# Fitting a minibinder to the chaperone TorD

How can a small helical protein meet acidic, basic and oily groups all at once? The site on our target, the molecular chaperone TorD from Azospirillum, combines helices bearing carboxylates and hydrocarbon side chains with loops that offer arginines, aromatic rings and backbone groups. All structures and outcomes here come from computer predictions of the interface, not from measurements.

Target sequence: MSPPRQGGVPVTNRTGSGGLDPGATAEGLRLLAHLHAEEPTPALLEALRNAPVARGPLALDRDDALQAAALVDEVVSDLPERITRRSLTPLSADFAAIHRSGELRACPTEGSWLDEELRADAAASLSRWRSGLETELRRSPLDRLPDDHVAAELALLAALLDGGRMIDAVRFLDRHPLRWVPDFCSRVATRCREPFFAGIAILTNALLDDLRDRLGEACGQPRPAEDGTDVRRRRRWTEGRFPRACTCDP

Starting binder: MTEKDKENLKILNKLAKMSPEERKEYLKKMSAEELKELIDFLYKNQEELAKSSFQIVSFHLVYKAYKKA

Every mutation is in the binder. Each mutant is compared with the template, the best design so far, and replaces it only by coming out ahead.

## p.His60Val

Binder His60, in helix 4, hydrogen-bonds to the backbone of target Ala189 and rests against Pro195 and Ala198. Can valine stand in?

Prediction: The mutant comes out behind, with no reliable placement on the target. Valine cannot form that hydrogen bond and probably lacks the ring's reach.

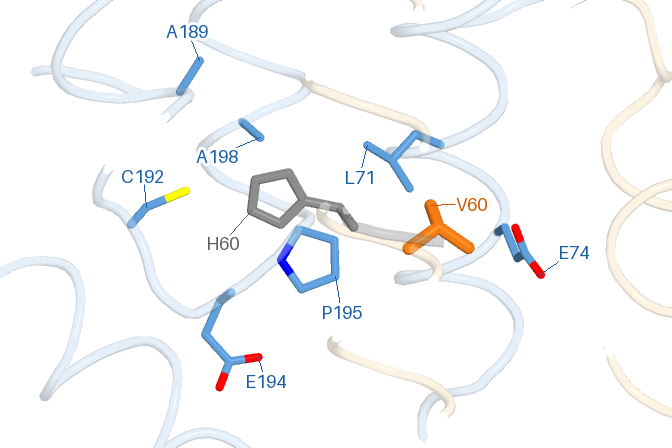
p.His60Val overlaid on the template's pose near target Ala189, Pro195 and Ala198, with the old side chain gray, the new one orange and target residues blue. In every panel, a dashed line is a polar contact in that particular model; the text counts only contacts that most of the models share.

## p.Lys24Arg

Binder Lys24, in helix 2, only grazes target Glu74 and Asp78. What does arginine do there?

Prediction: The modelled interaction stays about the same. Arg24 keeps the charge but finds no lasting partner, while binder Glu47 gains contact with target Phe242.

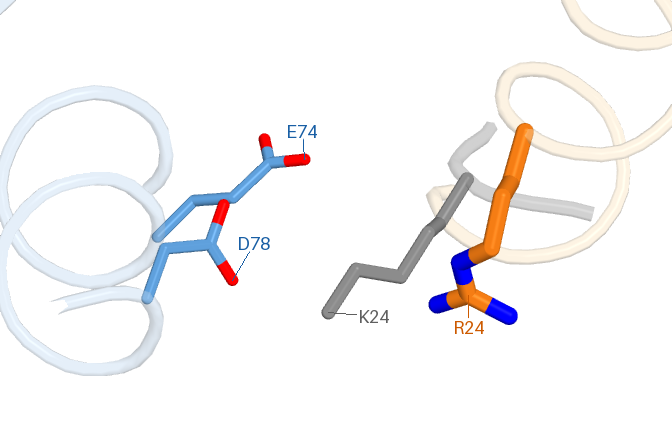
p.Lys24Arg beside target Glu74 and Asp78.

## p.Leu49Phe and p.Phe54Asn

Binder Leu49, in helix 3, has no consistent partner, and Phe54, in helix 4, lies against target Gln67. What if the first gains a ring and the second becomes asparagine?

Prediction: The mutant comes out far ahead and becomes the template. Phe49 meets target Phe242, as do binder Leu42 and Gln46, the latter also hydrogen-bonding to its backbone. Asn54 brushes target Asp63, Asp64 and Gln67. Aromatic packing and a better match to that polar patch may both help, but their shares cannot be separated.

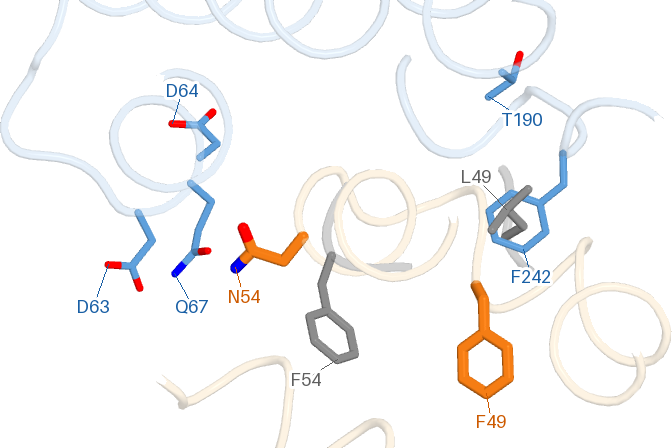
p.Leu49Phe and p.Phe54Asn with target Asp63, Asp64, Gln67 and Phe242.

## p.Lys24Ser and p.Lys68Ala

Binder Lys24 skims target Glu74 and Asp78, while Lys68, in helix 4, forms a salt bridge with that aspartate. How do serine and alanine compare?

Prediction: The modelled interaction gets far weaker, and no dependable arrangement emerges. Removing two positive charges beside an acidic patch is the likely cause, though neither mutation can be blamed alone.

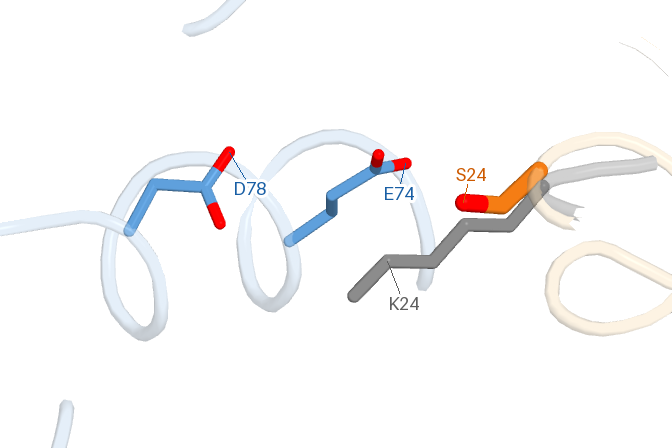
p.Lys24Ser overlaid on the template's pose near target Glu74 and Asp78.

## p.Arg23Thr

From helix 2, binder Arg23 hydrogen-bonds to target Gln67. Will threonine, also a hydrogen-bond donor, serve?

Prediction: This mutant falls far behind, its position on the target uncertain. Threonine is probably too short to span the gap.

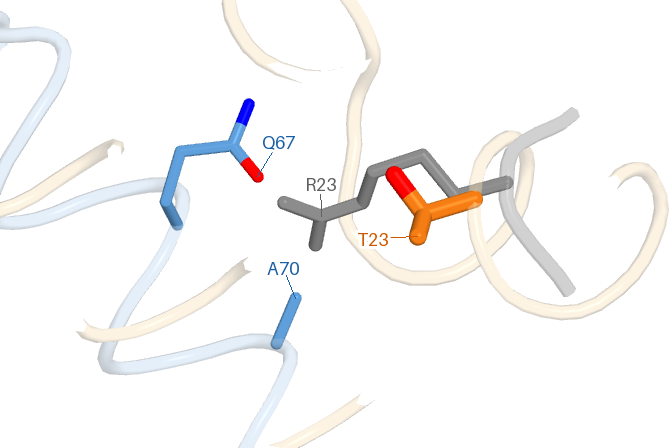
p.Arg23Thr overlaid on the template's pose near target Gln67 and Ala70.

## p.Tyr43Phe and p.Gln46Phe

In helix 3, binder Tyr43 hydrogen-bonds to the target backbone at Pro243 and Ala245 and touches Arg244. Binder Gln46 lies against target Arg241 and Phe242, bonding to the latter's backbone. What if both become phenylalanine?

Prediction: The pair is expected to destabilize the complex greatly, and no convincing pose results. Phenylalanine's side chain cannot make these bonds, which suggests that the loop needs polar partners at one or both positions.

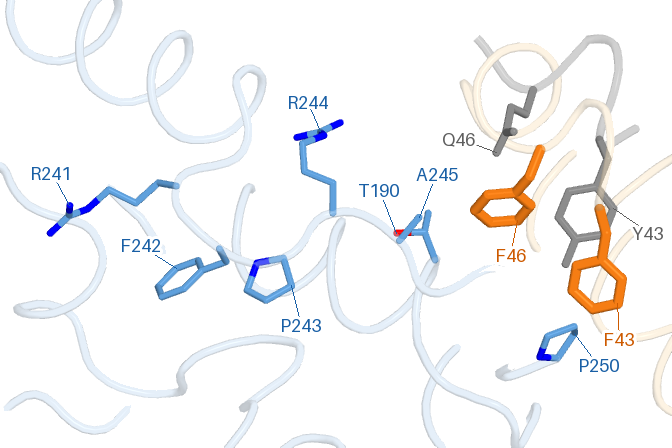
p.Tyr43Phe and p.Gln46Phe along the target loop from Arg241 to Ala245.

## p.Ala50Asn

Binder Ala50, in helix 3, sits against target Arg241 and Phe242. Does an amide suit this spot?

Prediction: Binding is expected to be far weaker, and the binder has no clear placement. Asparagine may crowd a space suited to a methyl group.

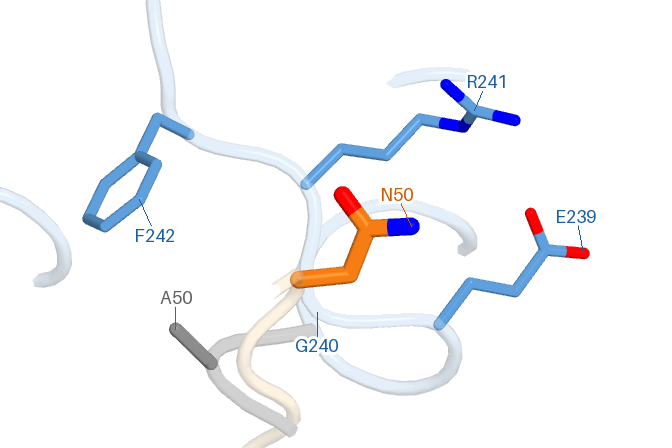
p.Ala50Asn beside target Gly240, Arg241 and Phe242.

## p.Pro20Phe and p.Lys51Asp

Binder Pro20, in helix 2, touches target Ala70, and binder Lys51, in helix 3, touches target Thr238. What follows from adding a phenyl ring and reversing a charge?

Prediction: The mutant comes out about level, so the template stays. The binder shifts, with Phe20 covering target Ala70 and Leu71 and Asp51 skimming target Arg236 and Trp237. Binder Lys24 gains a salt bridge to target Glu74, but binder Gln46 and Ala50 leave target Phe242. Gains and losses may cancel.

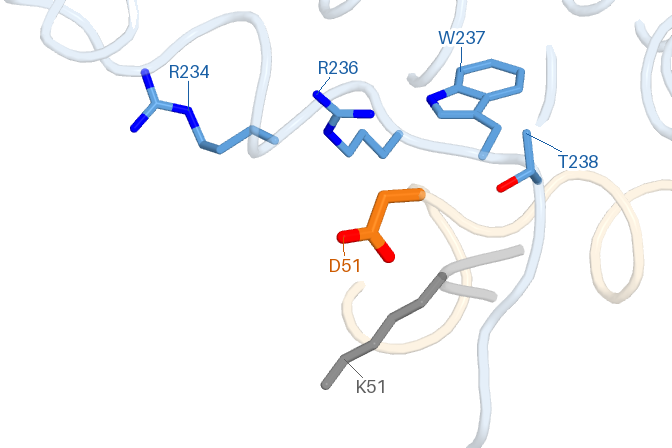
p.Lys51Asp near target Arg236, Trp237 and Thr238.

## p.Ala50Ile

Return to binder Ala50, against target Arg241 and Phe242. How does hydrophobic isoleucine fare?

Prediction: It lands far behind, without a trustworthy pose. Since polar and oily replacements both do poorly, size is the likeliest constraint.

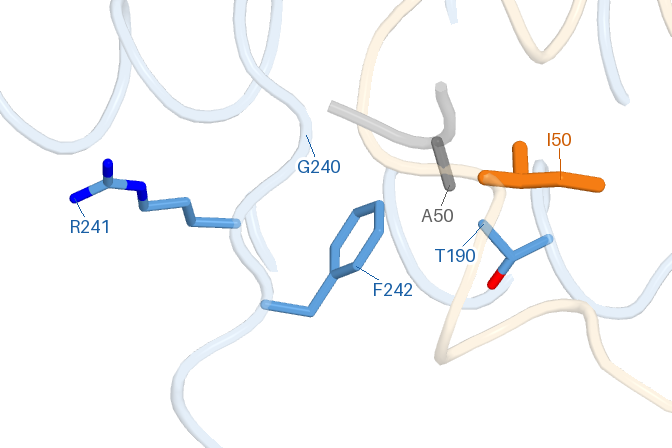
p.Ala50Ile beside target Gly240, Arg241 and Phe242.

## p.Pro20Tyr

Binder Pro20 still rests on target Ala70. What does tyrosine bring?

Prediction: The modelled interaction gets stronger, and this mutant becomes the template. Tyr20 lies across target Gln67, Ala70 and Leu71 and hydrogen-bonds to Glu74, which also gains a salt bridge from binder Lys24. As the pose shifts, binder Leu42 and Gln46 leave target Phe242, and Gln46 bonds to the backbone of target Thr190. The new contacts apparently outweigh those lost.

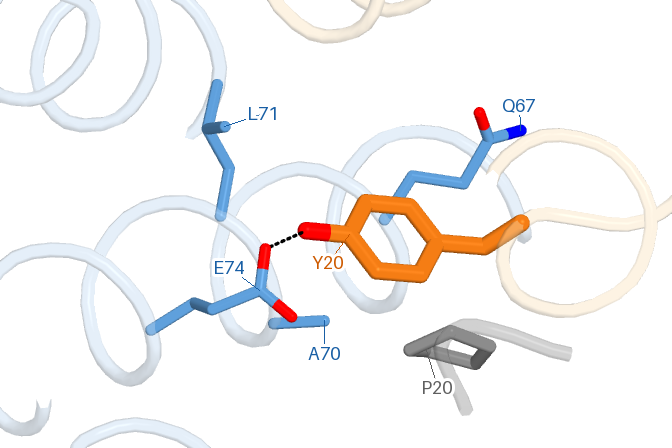
p.Pro20Tyr with target Gln67, Ala70, Leu71 and Glu74.

## p.His60Thr

In this template, binder His60 leans on target Pro195 and Ala198. Can a small polar residue take over?

Prediction: The mutant is expected to bind much more weakly. Thr60 touches target Leu71 and Pro195 but no longer Ala198. As with valine, a short branched side chain seems unable to fill the ring's space.

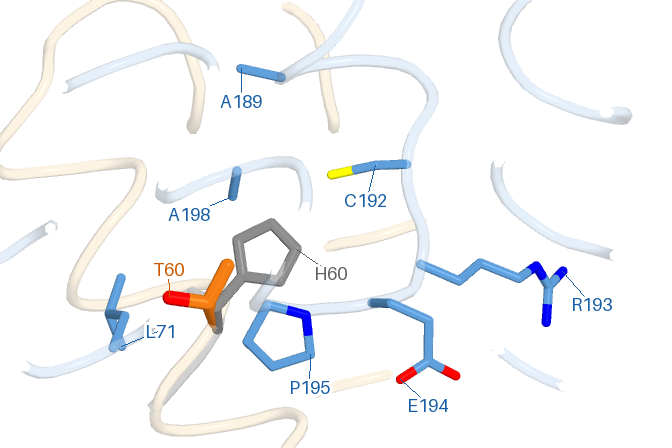
p.His60Thr among target Leu71, Pro195 and Ala198.

## p.Asn54Tyr

Binder Asn54 now hydrogen-bonds to target Gln67. What if a ring returns here, carrying a hydroxyl?

Prediction: The modelled interaction gets weaker. Tyr54 loses the bond and makes only glancing contact with Gln67, so a compact amide appears the better fit.

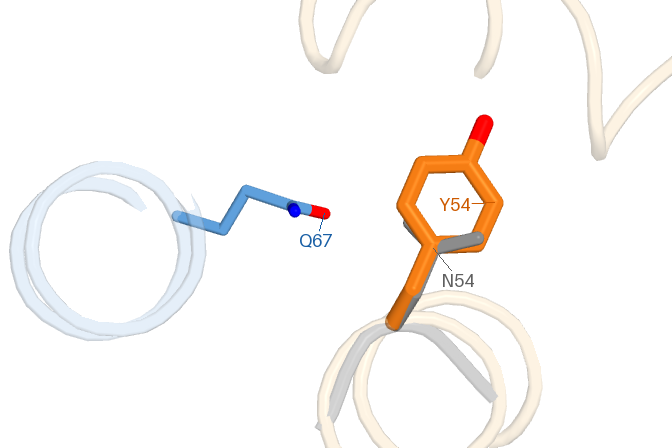
p.Asn54Tyr beside target Gln67.

## p.Lys51Asp

Binder Lys51 now lightly contacts target Trp237, Gly240, Arg241 and Phe242. What does aspartate do on its own?

Prediction: The mutant comes out far behind. Asp51 settles against target Gly240, which does not explain the loss. The earlier, level result involved another template and a second mutation, so context may matter.

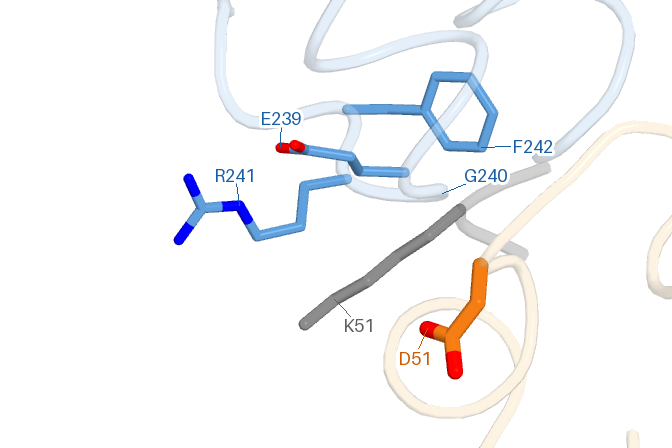
p.Lys51Asp along the target loop from Glu239 to Phe242.

## p.Tyr20Trp

Binder Tyr20 covers target Gln67, Ala70 and Leu71 and bonds to Glu74. How does a larger ring compare?

Prediction: Tryptophan is expected to destabilize the complex sharply. It keeps Ala70 and Leu71 but loses Gln67 and the hydrogen bond, while binder Ser53 leaves target Ile202. Tyrosine's shape and hydroxyl probably matter more than ring area.

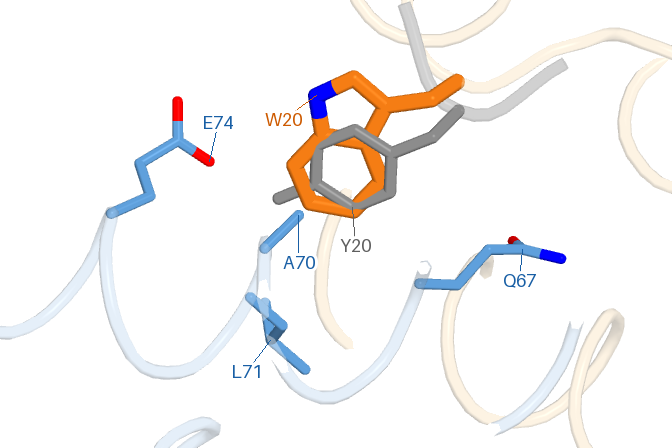
p.Tyr20Trp with target Gln67, Ala70, Leu71 and Glu74.

## p.Val57Tyr

Binder Val57, in helix 4, also contacts target Gln67. What happens with tyrosine here?

Prediction: The modelled interaction gets much weaker, leaving the binding arrangement unresolved. The bulky ring may hold the helices apart.

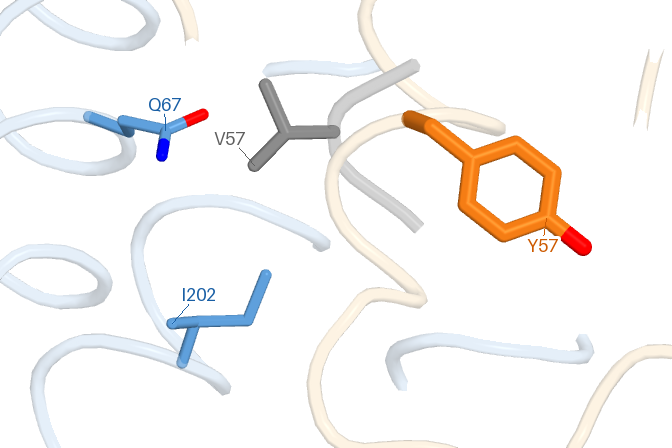
p.Val57Tyr near target Gln67 and Ile202.

## p.Ser52Glu

Binder Ser52, in the loop between helices 3 and 4, just brushes target Trp237, Thr238 and Gly240. Does a longer, acidic side chain belong here?

Prediction: The mutant is expected to bind more tightly and becomes the template. Glu52 forms a salt bridge with target Arg236, the likely source of the gain. The pose shifts, returning binder Leu42 to target Phe242 and bonding binder Tyr43 to the backbone of target Pro243, though binder Arg23 loses its bond to target Gln67.

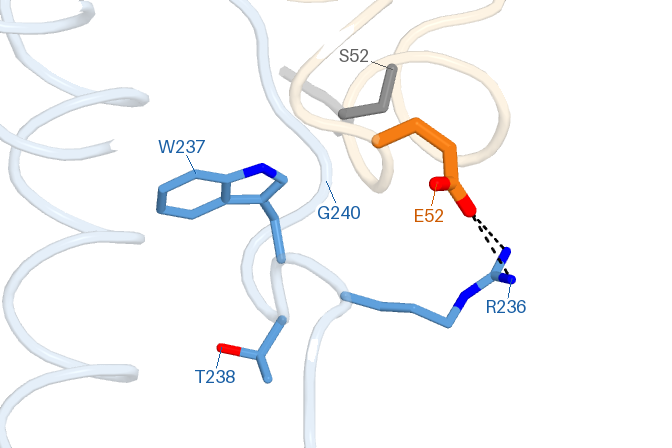
p.Ser52Glu with target Arg236, Trp237, Thr238 and Gly240.

## p.Ile39Asp

Binder Ile39, in helix 3, makes no persistent contact with the target. What does an acid do there?

Prediction: The mutant falls far behind. Asp39 gains a salt bridge to target Arg193, but the binder moves, parting its Tyr20 from target Leu71 and its Leu42 from target Phe242. The new ion pair apparently cannot repay the lost packing.

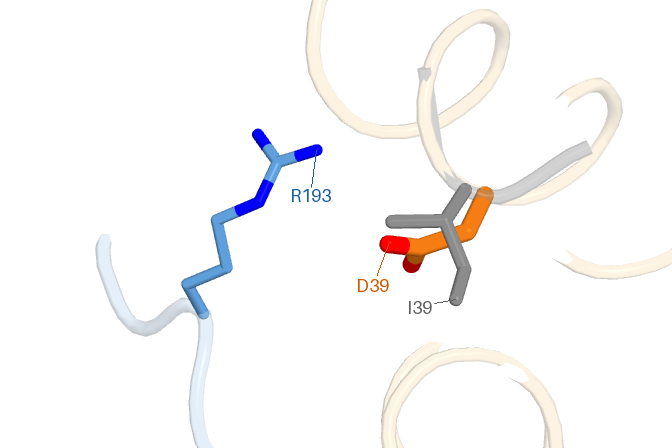
p.Ile39Asp beside target Arg193, with the template overlaid on the mutant's pose.

## What does this target want from a binder?

The best design carries p.Pro20Tyr, p.Leu49Phe, p.Ser52Glu and p.Phe54Asn. It comes out far ahead of the start in the prediction, with a confidently modelled interface.

Final binder: MTEKDKENLKILNKLAKMSYEERKEYLKKMSAEELKELIDFLYKNQEEFAKESNQIVSFHLVYKAYKKA

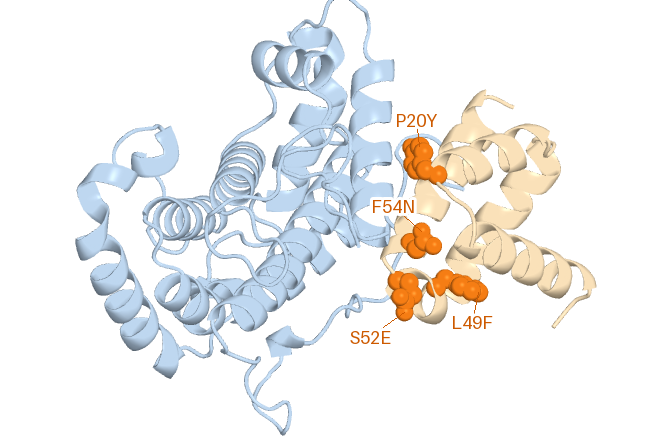
The final complex, with the target pale blue, the binder pale orange and side chains that differ from the start as orange spheres.

Along the target's helices, the predictions favor binder Tyr20, whose ring covers target Ala70 and Leu71 while it bonds to Glu74. They also favor positive charge facing target Glu74 and Asp78, where binder Lys24 and Lys64 make the final salt bridges. Binder His60 supplies a ring against target Leu71 and Pro195, and compact Asn54 and Val57 suit the surface near target Gln67.

Along the target's loop, they favor surrounding Phe242 with binder Leu42, Phe49, Phe59 and a small Ala50. Binder Tyr43 and Gln46 provide polar groups for the loop's backbone, and Glu52 an acid for target Arg236.

The predictions argue against bulk at binder positions 50 and 57, short branched residues at 23 and 60, tryptophan at 20, aspartate at 39 or alone at 51, and removing Lys24 and Lys68 together. A new contact appears worthwhile only when it outweighs what it displaces.